# Editing a nanobody against an Amycolatopsis polyketide cyclase

The target is a polyketide cyclase / dehydrase and lipid transport protein from an unclassified Amycolatopsis, possibly just one domain of it.

Target sequence: MLAEAAGVVPRPPDEVFERLRGWLTAGGHPMRMDVDADRGFVAVQGGWWYRGEYRVTADPAGSRVEHRVVNAAEWGRWGVPLANRFFLGYREKVAAGFAGLLRELGGPE

Starting nanobody, numbered sequentially rather than by an antibody scheme: QVQLVESGGGLVQAGDSLRLSCAASGRTSDLSIMGWFRQAPGKERERVASIRTDSGITDYADSVKGRFTISRDNAKRTLYLQMNTLKPEDTAVYYCAAQDYVFRWYWGQGTQVTVSS

Predicted starting complex, target first:
């Protein structure tokens, strides 16, 4: 696991999940998108090295949104060792982007 | 919110070179990876080349290695694809694409490249 983030959105889980799916495809279709709506799960894989996973579950204050970035390409150990020294900056950028996503999921419309 | 606009496509002869440009606007600092994809008529869209914005690491499809070069300028708002030794099988609509750090994808509208024999 390369990064993770989580937060709460003050909207029902089904609404948040559909907004999230729309948000992920608003700029066009990813190369691969895996959906398990019964479990509030969606994953996107566009780079061969990284996969972005999302899970939306109920929370007393609305919905909990969890995000994980995982290495989907286990081909060649090169990519993982070469990138290790940049992981801290990467995790900070993921966290900042996720905060922006939560504002959009909880915002009007 | 990122907008991508491709340019530089056209009709060329086999063996020619062509440089594609992709102008990026909006919150481009949020982008984690940029790349070029192509789609020939009747075929699936395929990855051509990519560059990570944080590390500069590039990756290429085997069919274009040694012929194509992806790059970004210092301002990091324009993505390029230098295409050398073009072949008829390189004929396709070429798309600029980008992904932010939370896996939102952005696609351009595409630019046609046609390579005649």
């Amino acid at each position: 696991m390369l990064a993770e983030a989580a937060g709460v959105v003050p909207r029902p889980p089904d609404e948040v999940f559909e907004r999230l799916r729309g948000w992920l495809t608003a700029g066009g279709h990813p190369m691969r998108m895996d959906v398990d709506a019964d479990r509030g799960f969606v994953a996107v894989q566009g780079g061969w090295w990284y996969r972005g996973e999302y899970r939306v579950t109920a929370d007393p204050a609305g919905s909990r949104v969890e995000h994980r970035v995982v290495n989907a390409a286990e081909w060649g150990r090169w990519g993982v060792p070469l990138a290790n020294r940049f992981f801290l900056g990467y995790r900070e950028k993921v966290a900042a982007g996720f905060a922006g996503l939560l504002r959009e999921l909880g915002g009007p419309e | 919110q990122v907008q991508l606009v491709e340019s530089g496509g056209g009709l060329v002869q086999a063996g020619d070179s062509l440089r594609l440009s992709c102008a990026a606007s909006g919150r481009t600092s949020d982008l984690s990876i940029m790349g070029w994809f192509r789609q020939a008529p009747g075929k699936e869209r395929e990855r051509v080349a990519s560059i990570r914005t944080d590390s500069g690491i590039t990756d290429y499809a085997d069919s274009v290695k040694g012929r194509f070069t992806i790059s970004r300028d210092n301002a990091k708002r324009t993505l390029y694809l230098q295409m050398n030794t073009l072949k008829p099988e390189d004929t396709a609509v070429y798309y600029c694409a980008a992904q932010d750090y939370v896996f939102r994808w952005y696609w351009g509208q595409g630019t046609q490249v046609t390579v005649s024999s």

Every structure and outcome here is a computed prediction, untested by experiment.

## The CDR3 loop

Step 1 makes D100L and F103R in the binder. D100 grazes target W23, while F103 nestles among V44, Y50, R51, G52, H67 and V69. Does the pair compromise recognition?

Prediction: Yes, severely, and no reliable pose emerges. Burying arginine's charge in a largely nonpolar pocket is a plausible cause, though D100L may contribute.

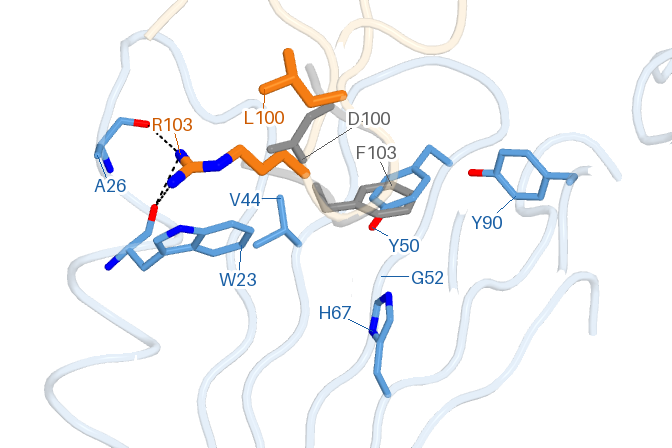
F103R and D100L near target W23, V44 and Y50, with old side chains gray, new ones orange and target residues blue. Only one of the repeated predictions is pictured each time, with dashes for its possible hydrogen bonds; only those that persist from model to model count as bonds in the text.

Step 2 tries Y101T and Y106F. Y101 lies against target Y90, K93 and V94, and Y106 brushes G27. Would binding be better or worse?

Prediction: Worse. T101 packs against target K93 and hydrogen-bonds to its backbone but loses Y90 and V94, probably for lack of reach. F106 settles against G27, while binder R104 and W107 each lose a hydrogen bond.

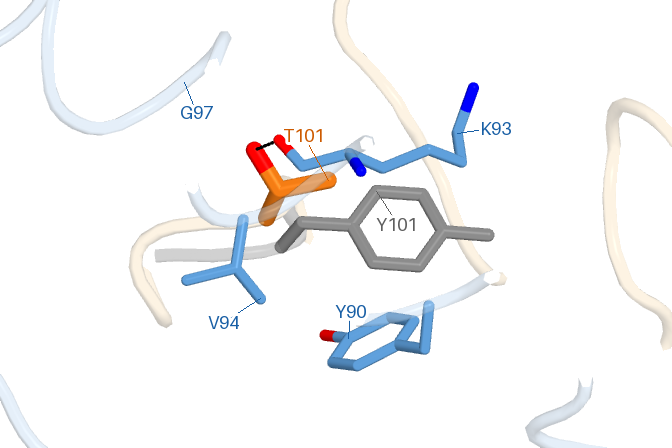
Y101T beside target Y90, K93 and V94.

Step 3 combines V102L and R104S. V102 touches target W23, G97 and F98, and its backbone hydrogen-bonds to Y54. R104 rests on W23, bonds to its backbone and forms a salt bridge with target E104. Is the variant tighter or looser?

Prediction: Far looser, with no dependable pose. Leucine may crowd valine's niche, and serine is probably too short to cover W23.

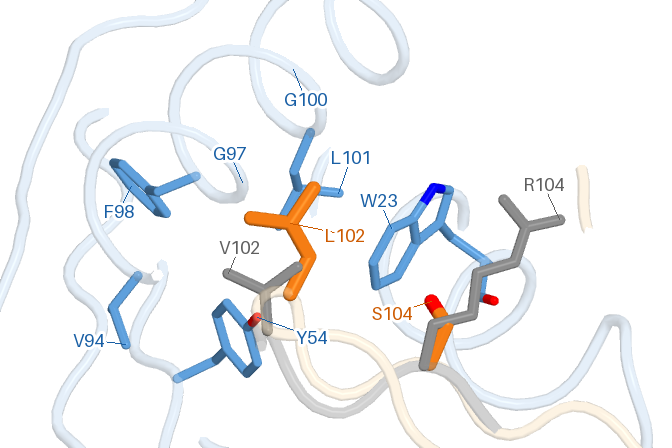
V102L and R104S, overlaid on the baseline's pose, near target W23, Y54 and F98.

Step 4 brings I33V in CDR1 and W105F. I33 has no lasting target contact, and W105 meets target P30 and G46. Do they undermine what the baseline does well?

Prediction: No, they build on it, and this becomes the baseline. F105 keeps both contacts and adds target W48, which binder V33 and Q99 also reach. Binder R52 and D59 gain W49, although R47 leaves W48. The smaller side chains may let these target tryptophans sit closer.

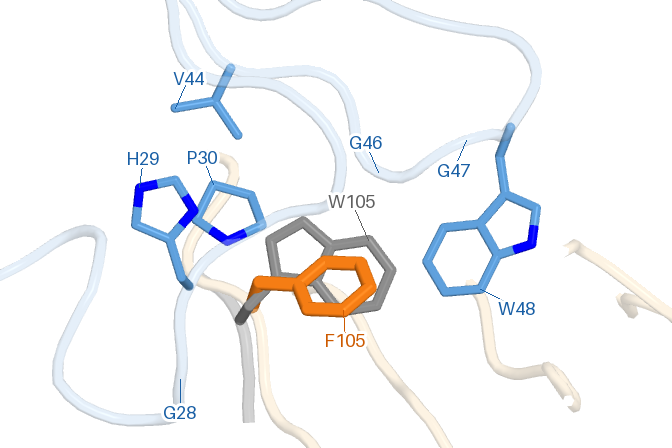
W105F among target P30, G46 and W48.

## CDR3 and its neighbors

Step 5 pairs S50R in CDR2 with Y101L. S50 sits against target W48 and W49, and Y101 against Y90, K93 and V94. Is affinity gained or lost?

Prediction: Much is lost, and the pose becomes uncertain. Arginine may not fit where serine did, and leucine lacks tyrosine's broad ring.

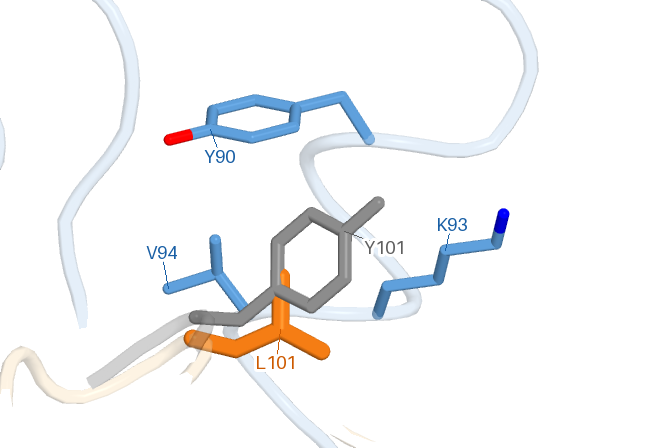
Y101L near target Y90, K93 and V94.

Step 6 tests Q99T and Y101S. Q99 touches target W48, and Y101 spans Y90, K93 and V94. Is the variant likely to gain or lose affinity?

Prediction: Likely to lose a great deal. T99 retains target W48, but S101 only skims K93, V94 and G97, and the binder shifts position. The tyrosine ring may help hold the loop in place.

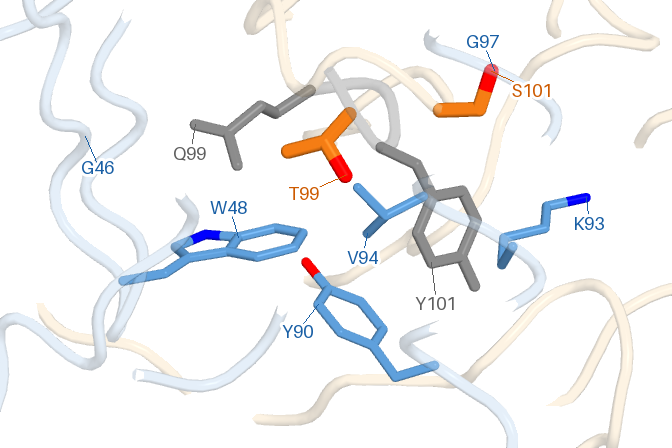
Y101S and Q99T with target W48, Y90, K93 and V94.

Step 7 makes F103Y and F105W. F103 fills the target pocket around V44 and Y50, and F105 touches P30, G46 and W48. Is recognition compromised?

Prediction: Yes, badly, with no trustworthy pose. The starting design docks with W105, so suspicion falls mainly on Y103, whose hydroxyl may find neither room nor a partner.

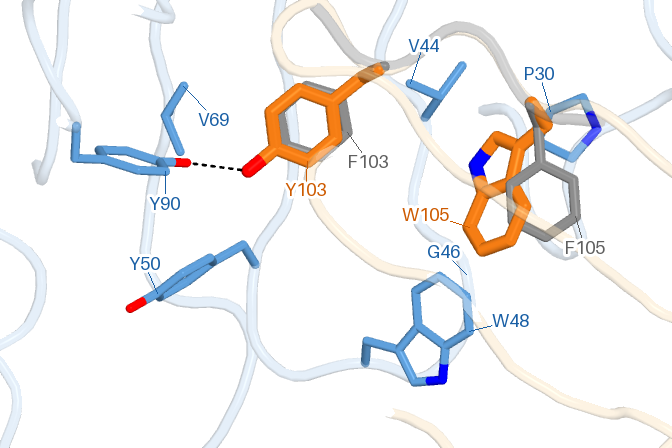
F103Y and F105W near target P30, W48, Y50 and V69.

Step 8 introduces Y101I and F103K, replacing the rings on target Y90 and in the V44 pocket. Would the nanobody bind better or worse?

Prediction: Much worse, and its placement is unresolved. Isoleucine offers less flat surface, and lysine probably pays heavily to bury its charge.

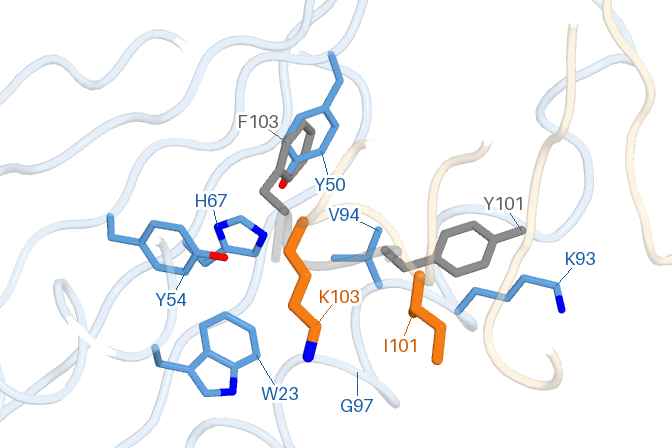
F103K and Y101I near target Y50, H67, K93 and V94.

Step 9 joins F103Y with R104Y. F103 occupies the target's V44 pocket, and R104 holds target W23 by packing and a hydrogen bond. Tighter or looser than the baseline?

Prediction: Far looser, without a credible pose. A second large loss with Y103 suggests the pocket dislikes the hydroxyl, though neither step isolates it.

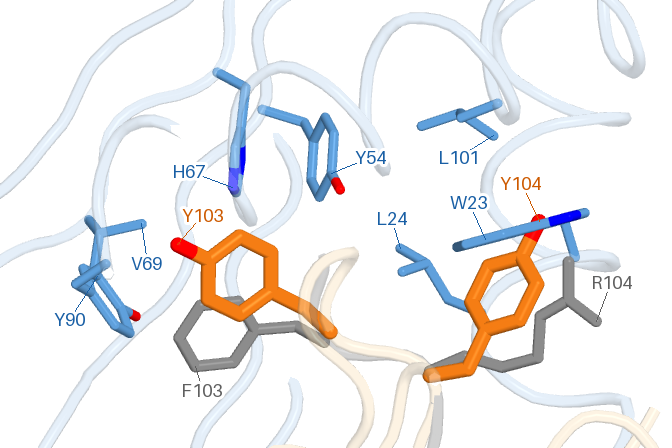
F103Y and R104Y, overlaid on the baseline's pose, near target W23, H67 and V69.

Step 10 tries V102A and F103P. V102 touches target W23, G97 and F98 and bonds to Y54, next to F103's pocket. Does this undermine the baseline's fit?

Prediction: Yes, greatly. A102 packs only against target W23, and its backbone bond moves to H67. P103 reaches just V44 and G52. Both hollows are probably left underfilled.

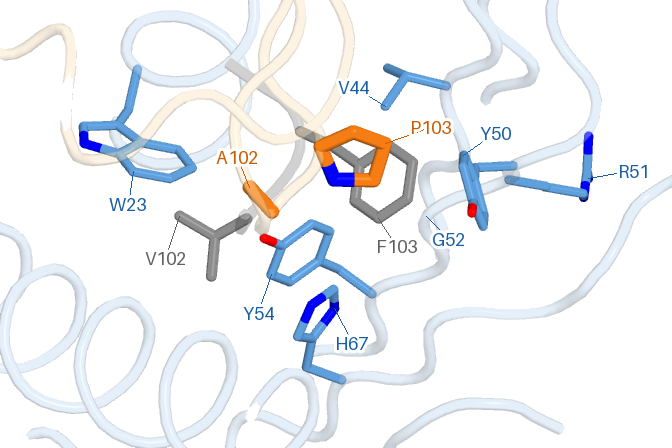
F103P and V102A among target W23, V44, G52 and H67.

Step 11 makes D100G and R104P. D100 is in faint contact with target W23, while R104 packs against and bonds to it. Does affinity rise or fall?

Prediction: It falls. G100 has no steady partner, and P104 merely brushes target L24. Losing the hold on W23 may be responsible, and both edits could alter the loop's shape.

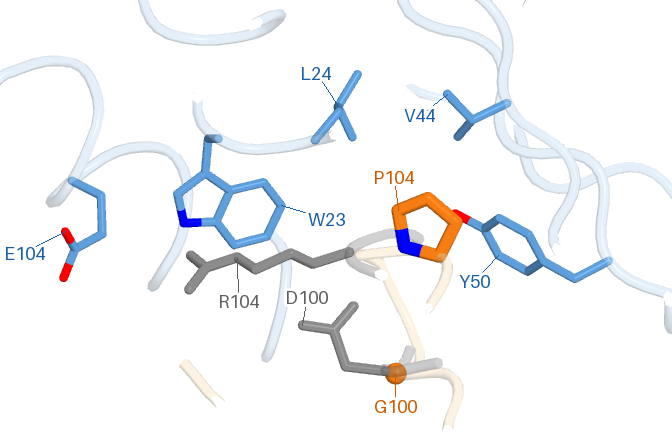
R104P and D100G near target W23 and L24.

## CDR2 alongside CDR3

Step 12 combines S55T and D100T. S55 rests on target F86, and D100 grazes W23. Is a gain or a loss of affinity likelier?

Prediction: A gain, making this the new baseline. T55 stays on target F86, binder D54 leaves it, and T100 makes no persistent contact. These contacts do not explain the improvement.

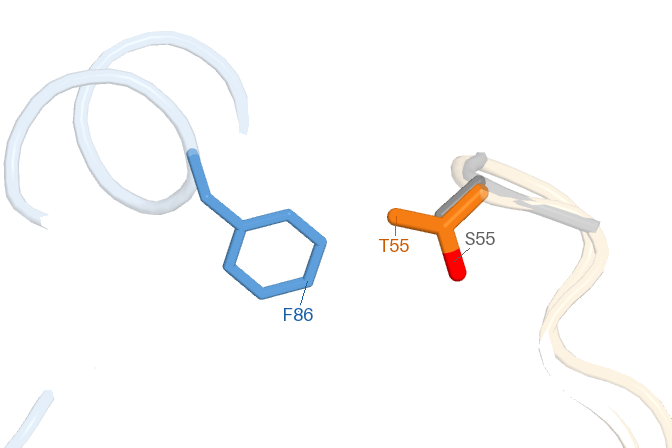
S55T beside target F86.

Step 13 pairs S50D with F105Y. In this baseline, S50 touches target W49, and F105 lies over P30, V44, Q45 and G46. Do the edits compromise recognition?

Prediction: Yes, it weakens. D50 hydrogen-bonds to target W48, and Y105 to the G46 backbone, but binder R52 loses W49. The new bonds may not repay the cost of stripping water from these polar groups.

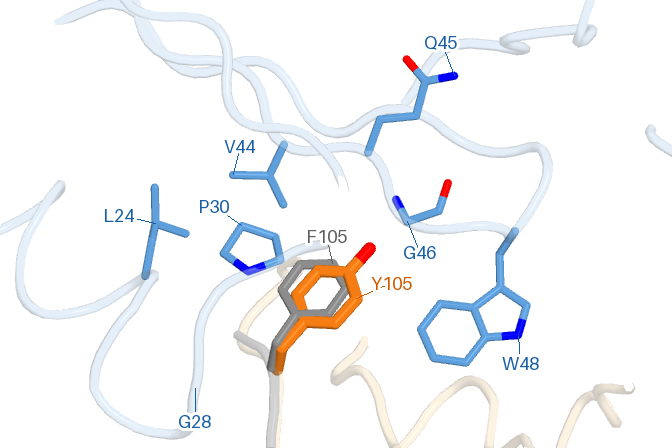
F105Y among target P30, V44, G46 and W48.

Step 14 tests T55F and Y101R. T55 meets target F86, and Y101 covers Y90, K93 and V94. Would binding be better or worse?

Prediction: Much worse, with no convincing pose. Arginine puts a positive charge near target K93, and phenylalanine may be too bulky beside F86.

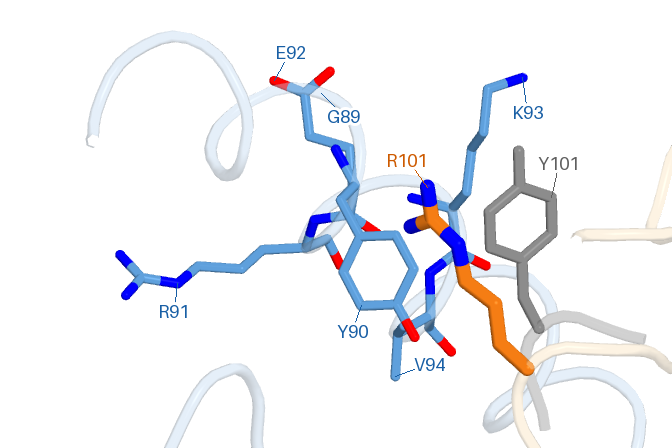
Y101R, overlaid on the baseline's pose, near target Y90, K93 and V94.

Step 15 makes F103I and F105L. F103 fills the target pocket that includes H67, and F105 covers P30, V44, Q45 and G46. Is the variant tighter or looser?

Prediction: Far looser. I103 keeps most of its neighbors but loses target H67, and L105 retains only P30 and G46. Binder T55 also leaves F86. Ring shape seems to matter beyond hydrophobicity alone.

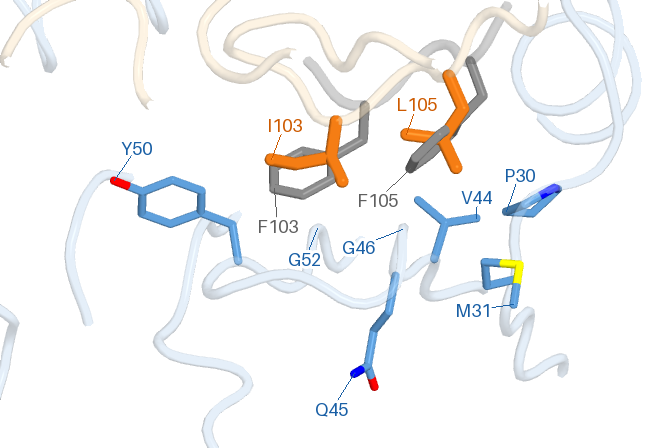
F103I and F105L near target P30, V44, G46 and Y50.

Step 16 brings together S50D and F105L. S50 touches target W49, and F105 the patch around P30 and G46. Do they undermine the baseline?

Prediction: Yes. Both new side chains pack against target W48, and L105 leaves the patch. As in step 13, binder R52 loses W49, hinting that the shared aspartate disturbs this edge.

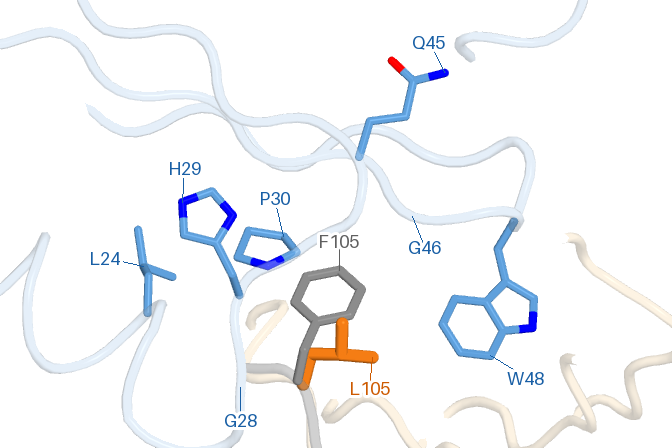
F105L near target P30, G46 and W48.

Step 17 tries R52N and R104K. R52 leans on target W49 and Y50, and R104 packs against W23 and bonds to its backbone. Is affinity gained or lost?

Prediction: Neither; it is about the same, and the baseline stays. N52 keeps target W49 and hydrogen-bonds to Y50. K104 still packs against W23, without the bond, and binder D54 gains a salt bridge to K93. Gains and losses may cancel.

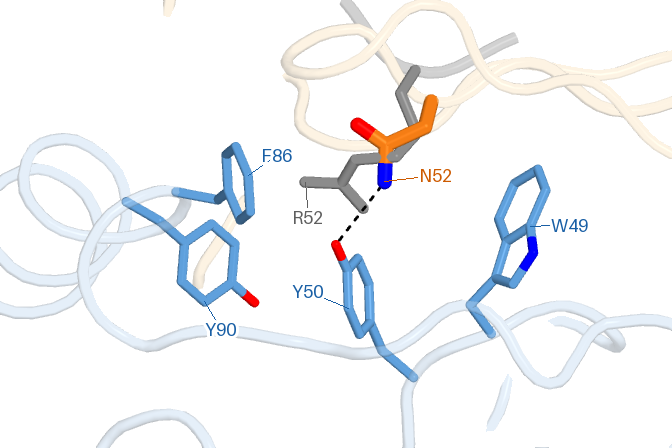
R52N near target W49 and Y50.

## The whole interface

The best design comes from step 12 and carries I33V, S55T, D100T and W105F. It is predicted to bind far better than the start, with a confidently modelled interface.

Final sequence: QVQLVESGGGLVQAGDSLRLSCAASGRTSDLSVMGWFRQAPGKERERVASIRTDTGITDYADSVKGRFTISRDNAKRTLYLQMNTLKPEDTAVYYCAAQTYVFRFYWGQGTQVTVSS

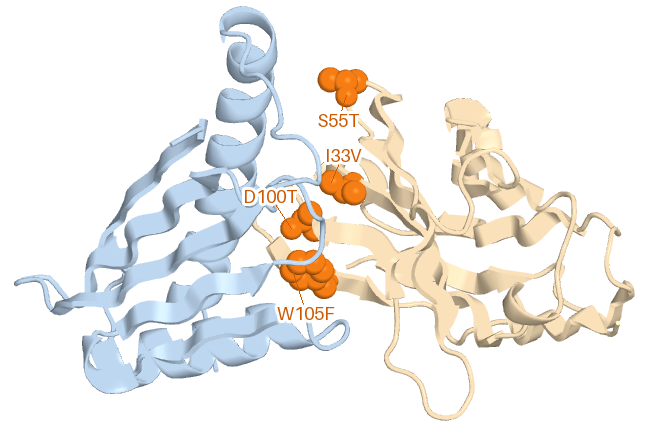
The final complex, with the target pale blue, the binder pale orange and side chains that differ from the start as orange spheres.

## What this target wants

Because edits came in pairs, these preferences are inferences. The predictions favor an interface carried by CDR3: phenylalanine at 103 in the pocket of target V44, Y50, H67 and V69, and tyrosine at 101 across target Y90, K93 and V94. Every variant replacing either ring fares worse. They also favor valine at 102 beside target W23 and F98, a long basic side chain at 104 against W23, and phenylalanine at 105 over P30 and G46.

Around that core, the modelled preference is for valine at 33, serine at 50 and threonine at 55 and 100, with arginine or possibly asparagine at 52. Binder framework residues F37 and W107, never edited, hold the target's G27 to M31 loop.

The predictions argue against charge, a hydroxyl or lost ring surface at 103, non-aromatic residues at 101, resizing 102, and charged side chains at 50.